Swapping residues in a minibinder for a sunflower leucine-rich repeat protein

The target is a putative leucine-rich repeat domain, L domain-like protein from Helianthus annuus.

Target sequence: MSNLSSVEQIDLSSCMLGPSFPKWIQKLKSLNYLDIANTNISDTIPVEFWTLWPSQLTHLNLSSNNITGEVTYLSSNFNPNVISRIDLSSNNFYGSIPYVPSTLEWLDLSRNKLSGGIFFLCEVVDGQLSFLDLSDNSLTGQIPDCLWNFCWNLVNGY

Starting binder: EKTYRLDLRLERIEDEGKEYKVLFLRERDLDDDDDDDDIFYRIYFVRDGVYEYKRFRRREADEARRELREYRVEIDDDWFDR

All structures and binding outcomes here are computed predictions, not laboratory measurements.

Q: Is L8I+Y51R predicted to bind less well than the starting design, the first incumbent?

A: No, better binding is predicted, and it becomes the incumbent. On the binder's first strand, I8 keeps the backbone hydrogen bond to the target's L134 and the packing against I118 and L134, but lets go of L132. On the fourth strand, position 51 trades the target's V155 for W148 and W152. Isoleucine suits strands and arginine can lie along aromatic rings, so either swap could be responsible.

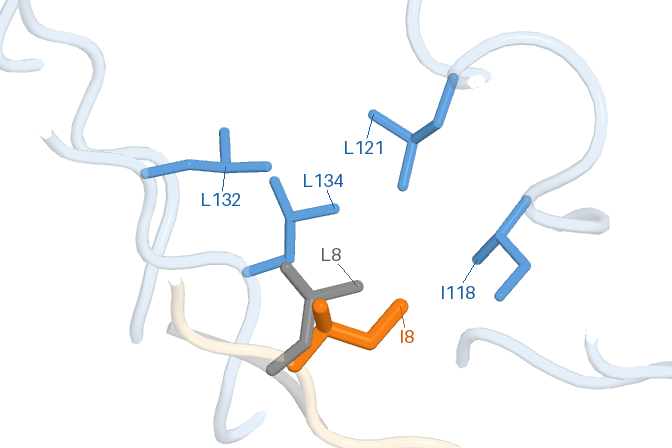
L8I beside the target's I118, L121, L132 and L134, with the old side chain gray, the new one orange and target residues blue. Throughout, dashed lines are the polar contacts of just the one model drawn; a bond that most other predictions lack is treated as absent in the text.

Q: Is predicted binding diminished in L10M+Y44F?

A: Yes, diminished, so the incumbent stays. M10, on the first strand, still meets the target's L129 and L132 but loses F150. F44, on the third, adds the target's L147 and F150 to its W148 contact. Flexible methionine may fit less snugly, or the tyrosine hydroxyl may be missed.

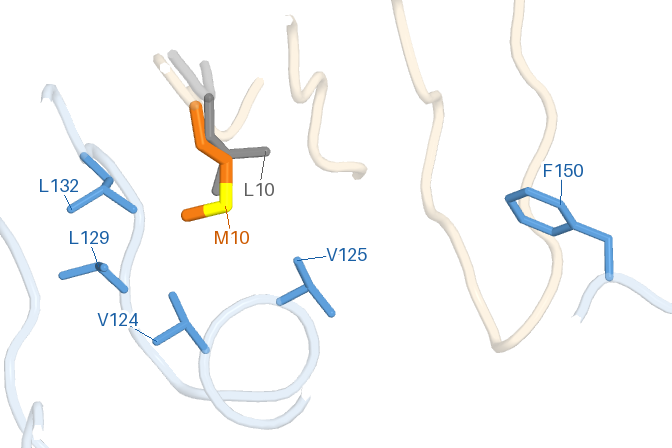
L10M near the target's V125, L129, L132 and F150.

Q: Does R5K+R12K+E27R gain or lose predicted affinity compared with the incumbent?

A: It loses a great deal and is dropped. On the first strand, K5 gives up packing against the target's S138, while K12 holds S130 as arginine did. On the second, the charge reversal at 27 leaves only a glancing contact with the target's I143. The binder shifts, and its R26 loses a salt bridge to the target's D136. No single swap can be blamed.

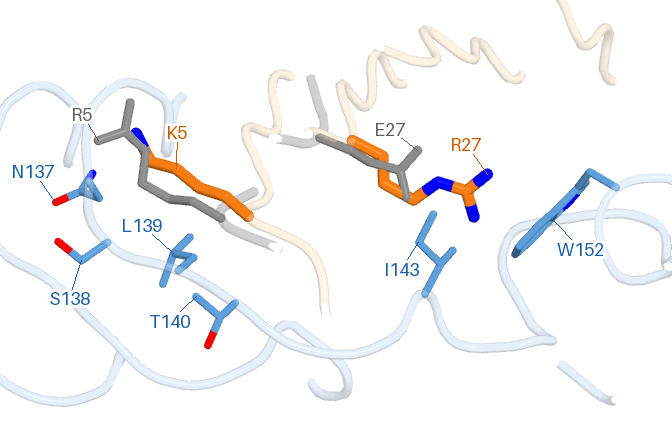
R5K and E27R with the target's N137, S138, T140 and I143.

Q: Is Y4L+I8T predicted to be a poorer binder than the incumbent?

A: Yes, far poorer, and it is discarded. Both first-strand positions keep their backbone hydrogen bonds, and L4 adds packing against the target's I143. T8, however, no longer reaches the target's I118. A small polar side chain plausibly serves this greasy patch badly, though losing the ring at 4 may also matter.

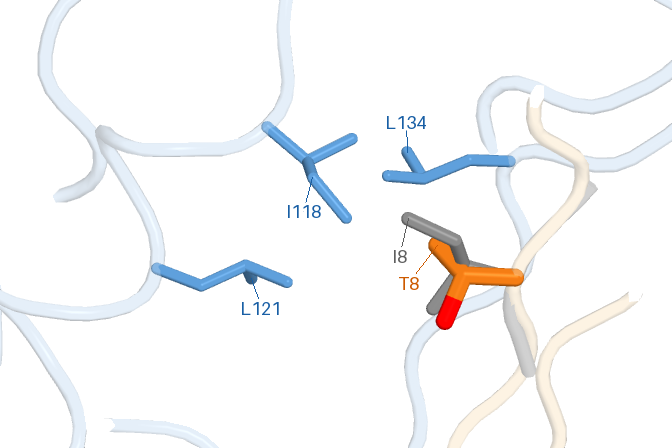
I8T facing the target's I118, L121 and L134.

Q: Would I8Y+E19I be a step backward in the model?

A: Yes, predicted binding worsens sharply, and the incumbent stands. The binder cannot be placed with confidence, so its new contacts are unknown. E19, on the second strand, had no stable hold on the target, whereas I8 sat against the target's I118 and L134. Tyrosine may be too bulky for that space.

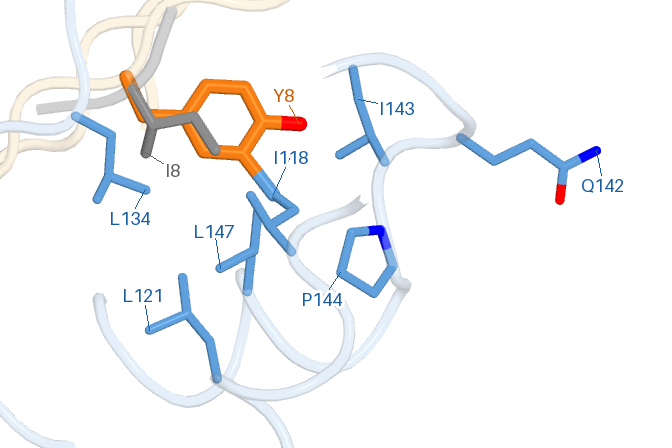
I8Y with the target's I118, L121, L134, I143 and L147.

Q: Is L6Y+Y44T+R82N expected to bind less well than the incumbent?

A: Yes, much weaker binding is predicted, so it is set aside. On the first strand, Y6 extends its packing to the target's T140 and G141 and hydrogen-bonds to the G141 backbone. But the short T44 loses the target's W148, and the neutral N82, at the binder's tail, loses the salt bridge to D136. Those losses seem likelier causes than the new ring.

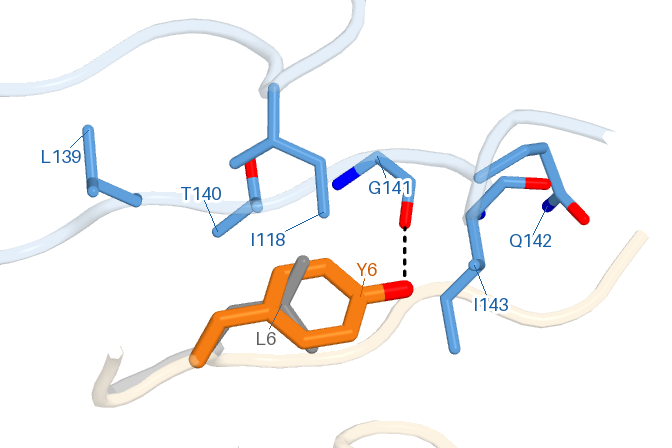
L6Y beside the target's I118 and L139 through I143.

Q: Is predicted binding diminished in L6F+E11W+E19D?

A: No, it is enhanced, and this design takes over as incumbent. F6 keeps leucine's contacts with the target's I118 and I143 and spreads across T140, G141 and Q142. Farther along the strand, W11 rests on the target's F131 as glutamate did, now offering an aromatic partner. D19 makes no lasting contact. The larger nonpolar surfaces at 6 and 11 probably help, though neither is tested alone.

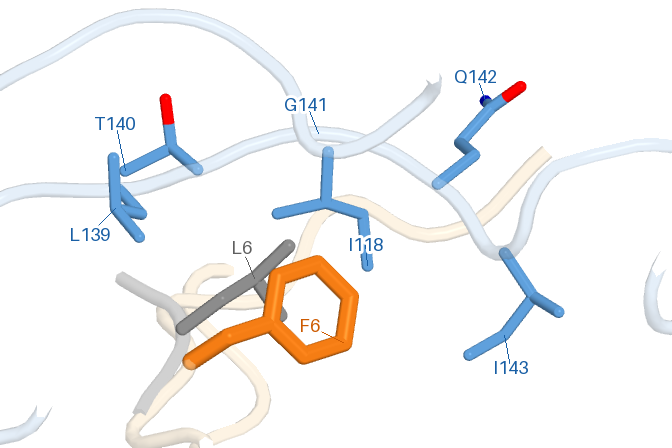
L6F beside the target's I118 and L139 through I143.

Q: Does K2L+Y4M+D7K gain or lose predicted affinity compared with the incumbent?

A: It loses heavily, and the incumbent remains. Position 2 only grazes the target either way, and M4 keeps the backbone bond to the target's G141. On the first strand, K7 turns a like-charge encounter with the target's D136 into a salt bridge, which looks attractive. Yet D7's hydrogen bond to that residue's backbone disappears, as does the salt bridge from the binder's R82. Lysine may compete with R82, and Y4 has again been removed.

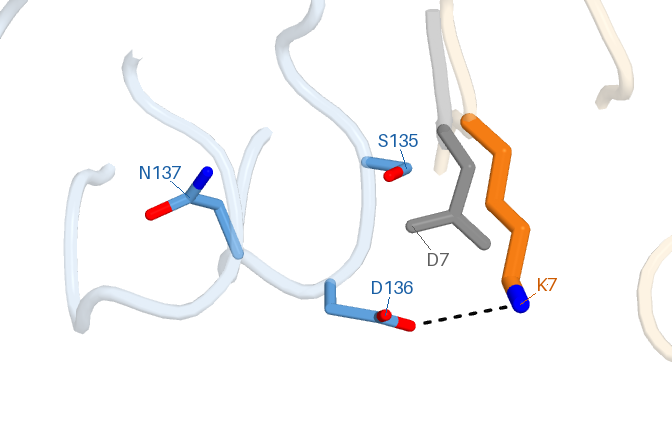
D7K next to the target's S135, D136 and N137.

Q: Is E27D+E63Y+R82L predicted to be a poorer binder than the incumbent?

A: Yes, poorer by a wide margin, and it is not kept. The shorter D27 loses a faint touch on the target's I143, and position 63, in the binder's first helix, has no stable target contact before or after. L82 cannot pair with the target's D136. That missing salt bridge is the clearest suspect, echoing the design with R82N.

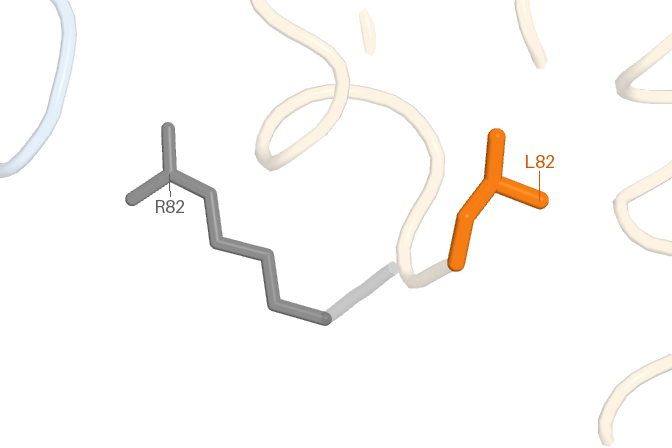
R82L, with the old binder laid onto the new pose and no target residue close enough to draw.

Q: Would T3H+Y53H+F56M be a step backward in the model?

A: Yes, a long step backward in predicted binding, leaving the incumbent in place. Position 3, in the opening loop, still only brushes the target's G141. On the fourth strand, position 53 moves from the target's F150 to W148, and 56 stays out of steady contact. The binder's L23 and Y44 lose the target's L121 and F150 respectively, but the contacts do not identify the responsible swap.

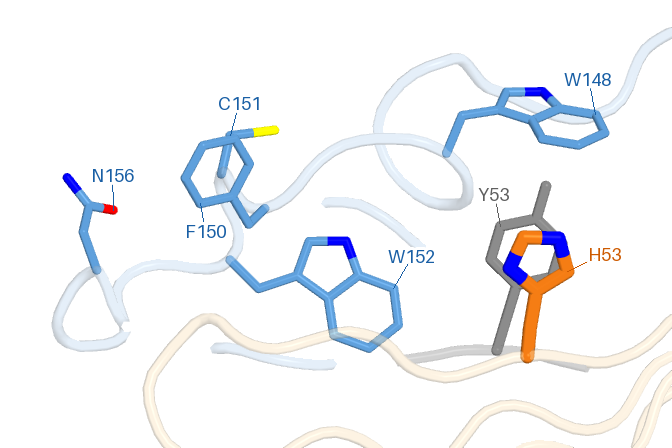
Y53H near the target's W148, F150 and W152.

Q: Is R5E+D78H expected to bind less well than the incumbent?

A: No, comparable binding is expected, and the incumbent is retained. E5 loses arginine's hydrogen bond to the backbone of the target's N137 but still packs against T140. Position 78, in the second helix, has no firm contact in either form. Position 5 apparently does not need a positive charge.

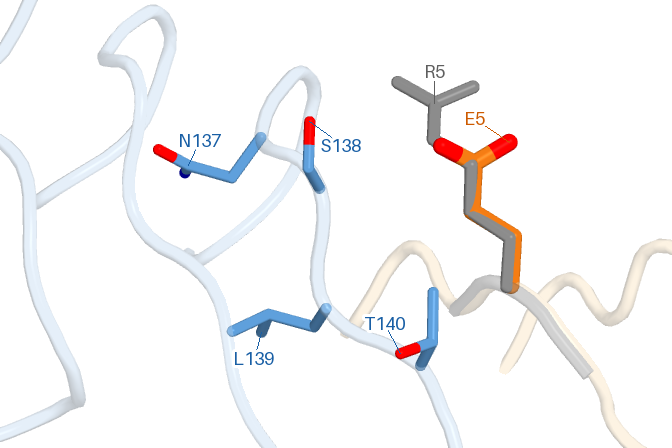
R5E alongside the target's N137, S138, L139 and T140.

Q: Is predicted binding diminished in E52L+Y53S+F56E?

A: Yes, greatly diminished, and the design is dropped. No reliable binding arrangement emerges. All these swaps lie on the fourth strand, where E52 skimmed the target's F150 and N153, and Y53 leaned on F150. F56 had no steady target contact, but replacing it with a charge while also removing the ring at 53 might unsettle the binder's own fold.

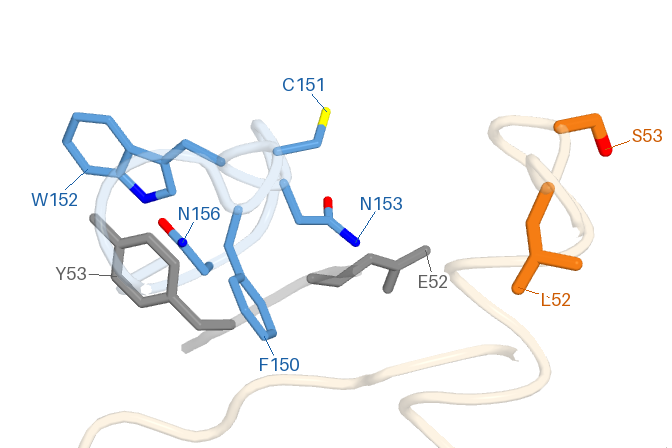
E52L and Y53S, laid onto the earlier design's pose, near the target's F150, W152 and N153.

Q: Does F6Y+D7E+R42F gain or lose predicted affinity compared with the incumbent?

A: Neither; predicted affinity is conserved, and the incumbent stays. Y6 keeps the ring's packing and adds hydrogen bonds to the backbone of the target's G141 and I143. E7 retains the bond to the target's D136 backbone but loses S135. F42, on the third strand, adds the target's W148 to I143. Extra contacts bring no net benefit here.

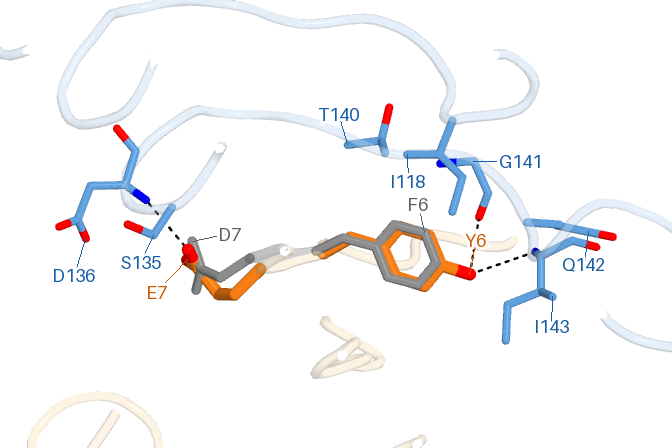
F6Y and D7E with the target's I118, S135, D136, G141 and I143.

Q: Is R9L+D78H+W79F predicted to be a poorer binder than the incumbent?

A: No, it is predicted to be a better one and becomes the incumbent. On the first strand, L9 gives up a salt bridge to the target's D133 but still packs against it. In the second helix, F79 settles onto the target's S135, which tryptophan only brushed, and H78 lightly touches D136. The binder's R12 gains hydrogen bonds to the target's Q128 and S130, and K21 gains packing on V125. Closer fit may outweigh the lost charge pair, though the swaps are not separated.

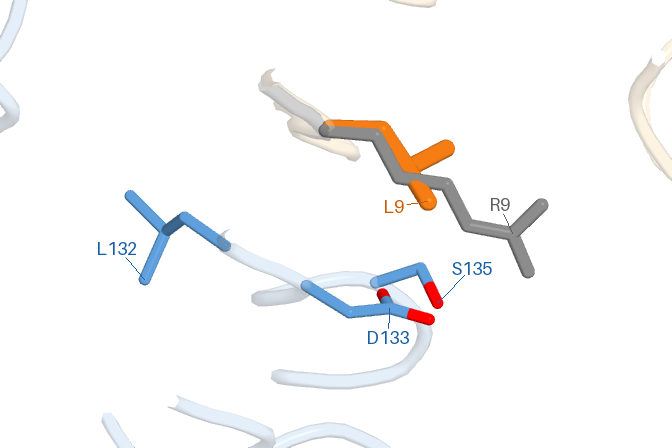
R9L beside the target's L132, D133 and S135.

Q: Would F6Y+Y53H be a step backward in the model?

A: No, predicted binding more or less stands still, and the incumbent is unchanged. Y6 gains a hydrogen bond to the backbone of the target's G141 and loses Q142 packing. H53 gives up only slight contacts with the target's L147 and W152. Both Y6 and H53 appeared in earlier heavy losses, which suggests that their companions or the surrounding sequence mattered there.

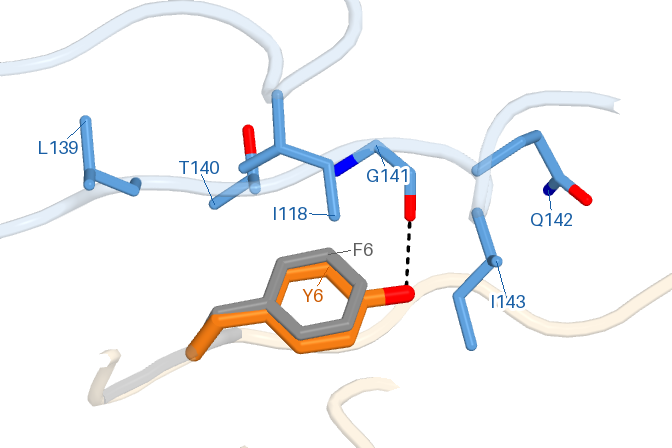
F6Y beside the target's I118 and L139 through I143.

Q: Is R5K+R51K predicted to bind less well than the incumbent?

A: No, similar binding is predicted, so neither swap is adopted. K5 keeps the target's T140 but loses the N137 backbone bond. In this incumbent, R51 forms a salt bridge with the target's D126, and K51 preserves it while adding packing on V125. Either positive side chain seems to serve.

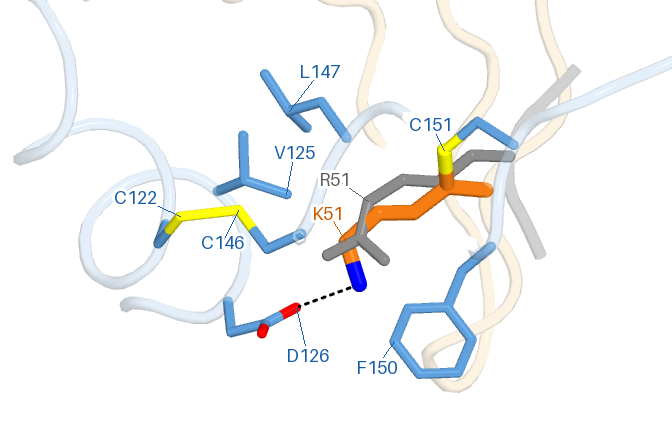
R51K near the target's V125, D126, L147 and F150.

The best design overall carries L6F+L8I+R9L+E11W+E19D+Y51R+D78H+W79F. It is predicted to bind far better than the start, with a confidently modelled interface.

Final binder: EKTYRFDILLWRIEDEGKDYKVLFLRERDLDDDDDDDDIFYRIYFVRDGVREYKRFRRREADEARRELREYRVEIDDHFFDR

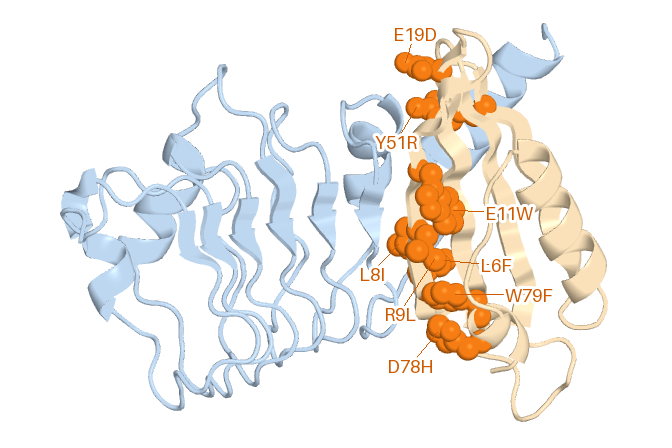
The whole final complex, with the target pale blue, the binder pale orange and side chains that differ from the start as orange spheres.

The predictions favor a first binder strand that runs along the target's S130 to G141, held by backbone hydrogen bonds from positions 4, 6, 8, 10 and 12. They favor phenylalanine or tyrosine at 6, over the target's I118 and T140 to I143, and a medium-sized hydrophobic residue such as isoleucine at 8, against I118, L121 and L134. L9, L10 and W11 continue the packing on the target's D133, V125 and F131 respectively.

Around that strand, the favored design places L23 and Y44 on the target's L147 and F79 on S135, with positive charges at 51 and 82 facing the target's D126 and D136. Position 5 tolerates either charge.

The predictions argue against a small polar or very bulky residue at 8, a neutral one at 82 and lysine at 7. Designs replacing Y4, E27, Y44 or F56 also fare worse. All these swaps came with others, so each warning is an inference.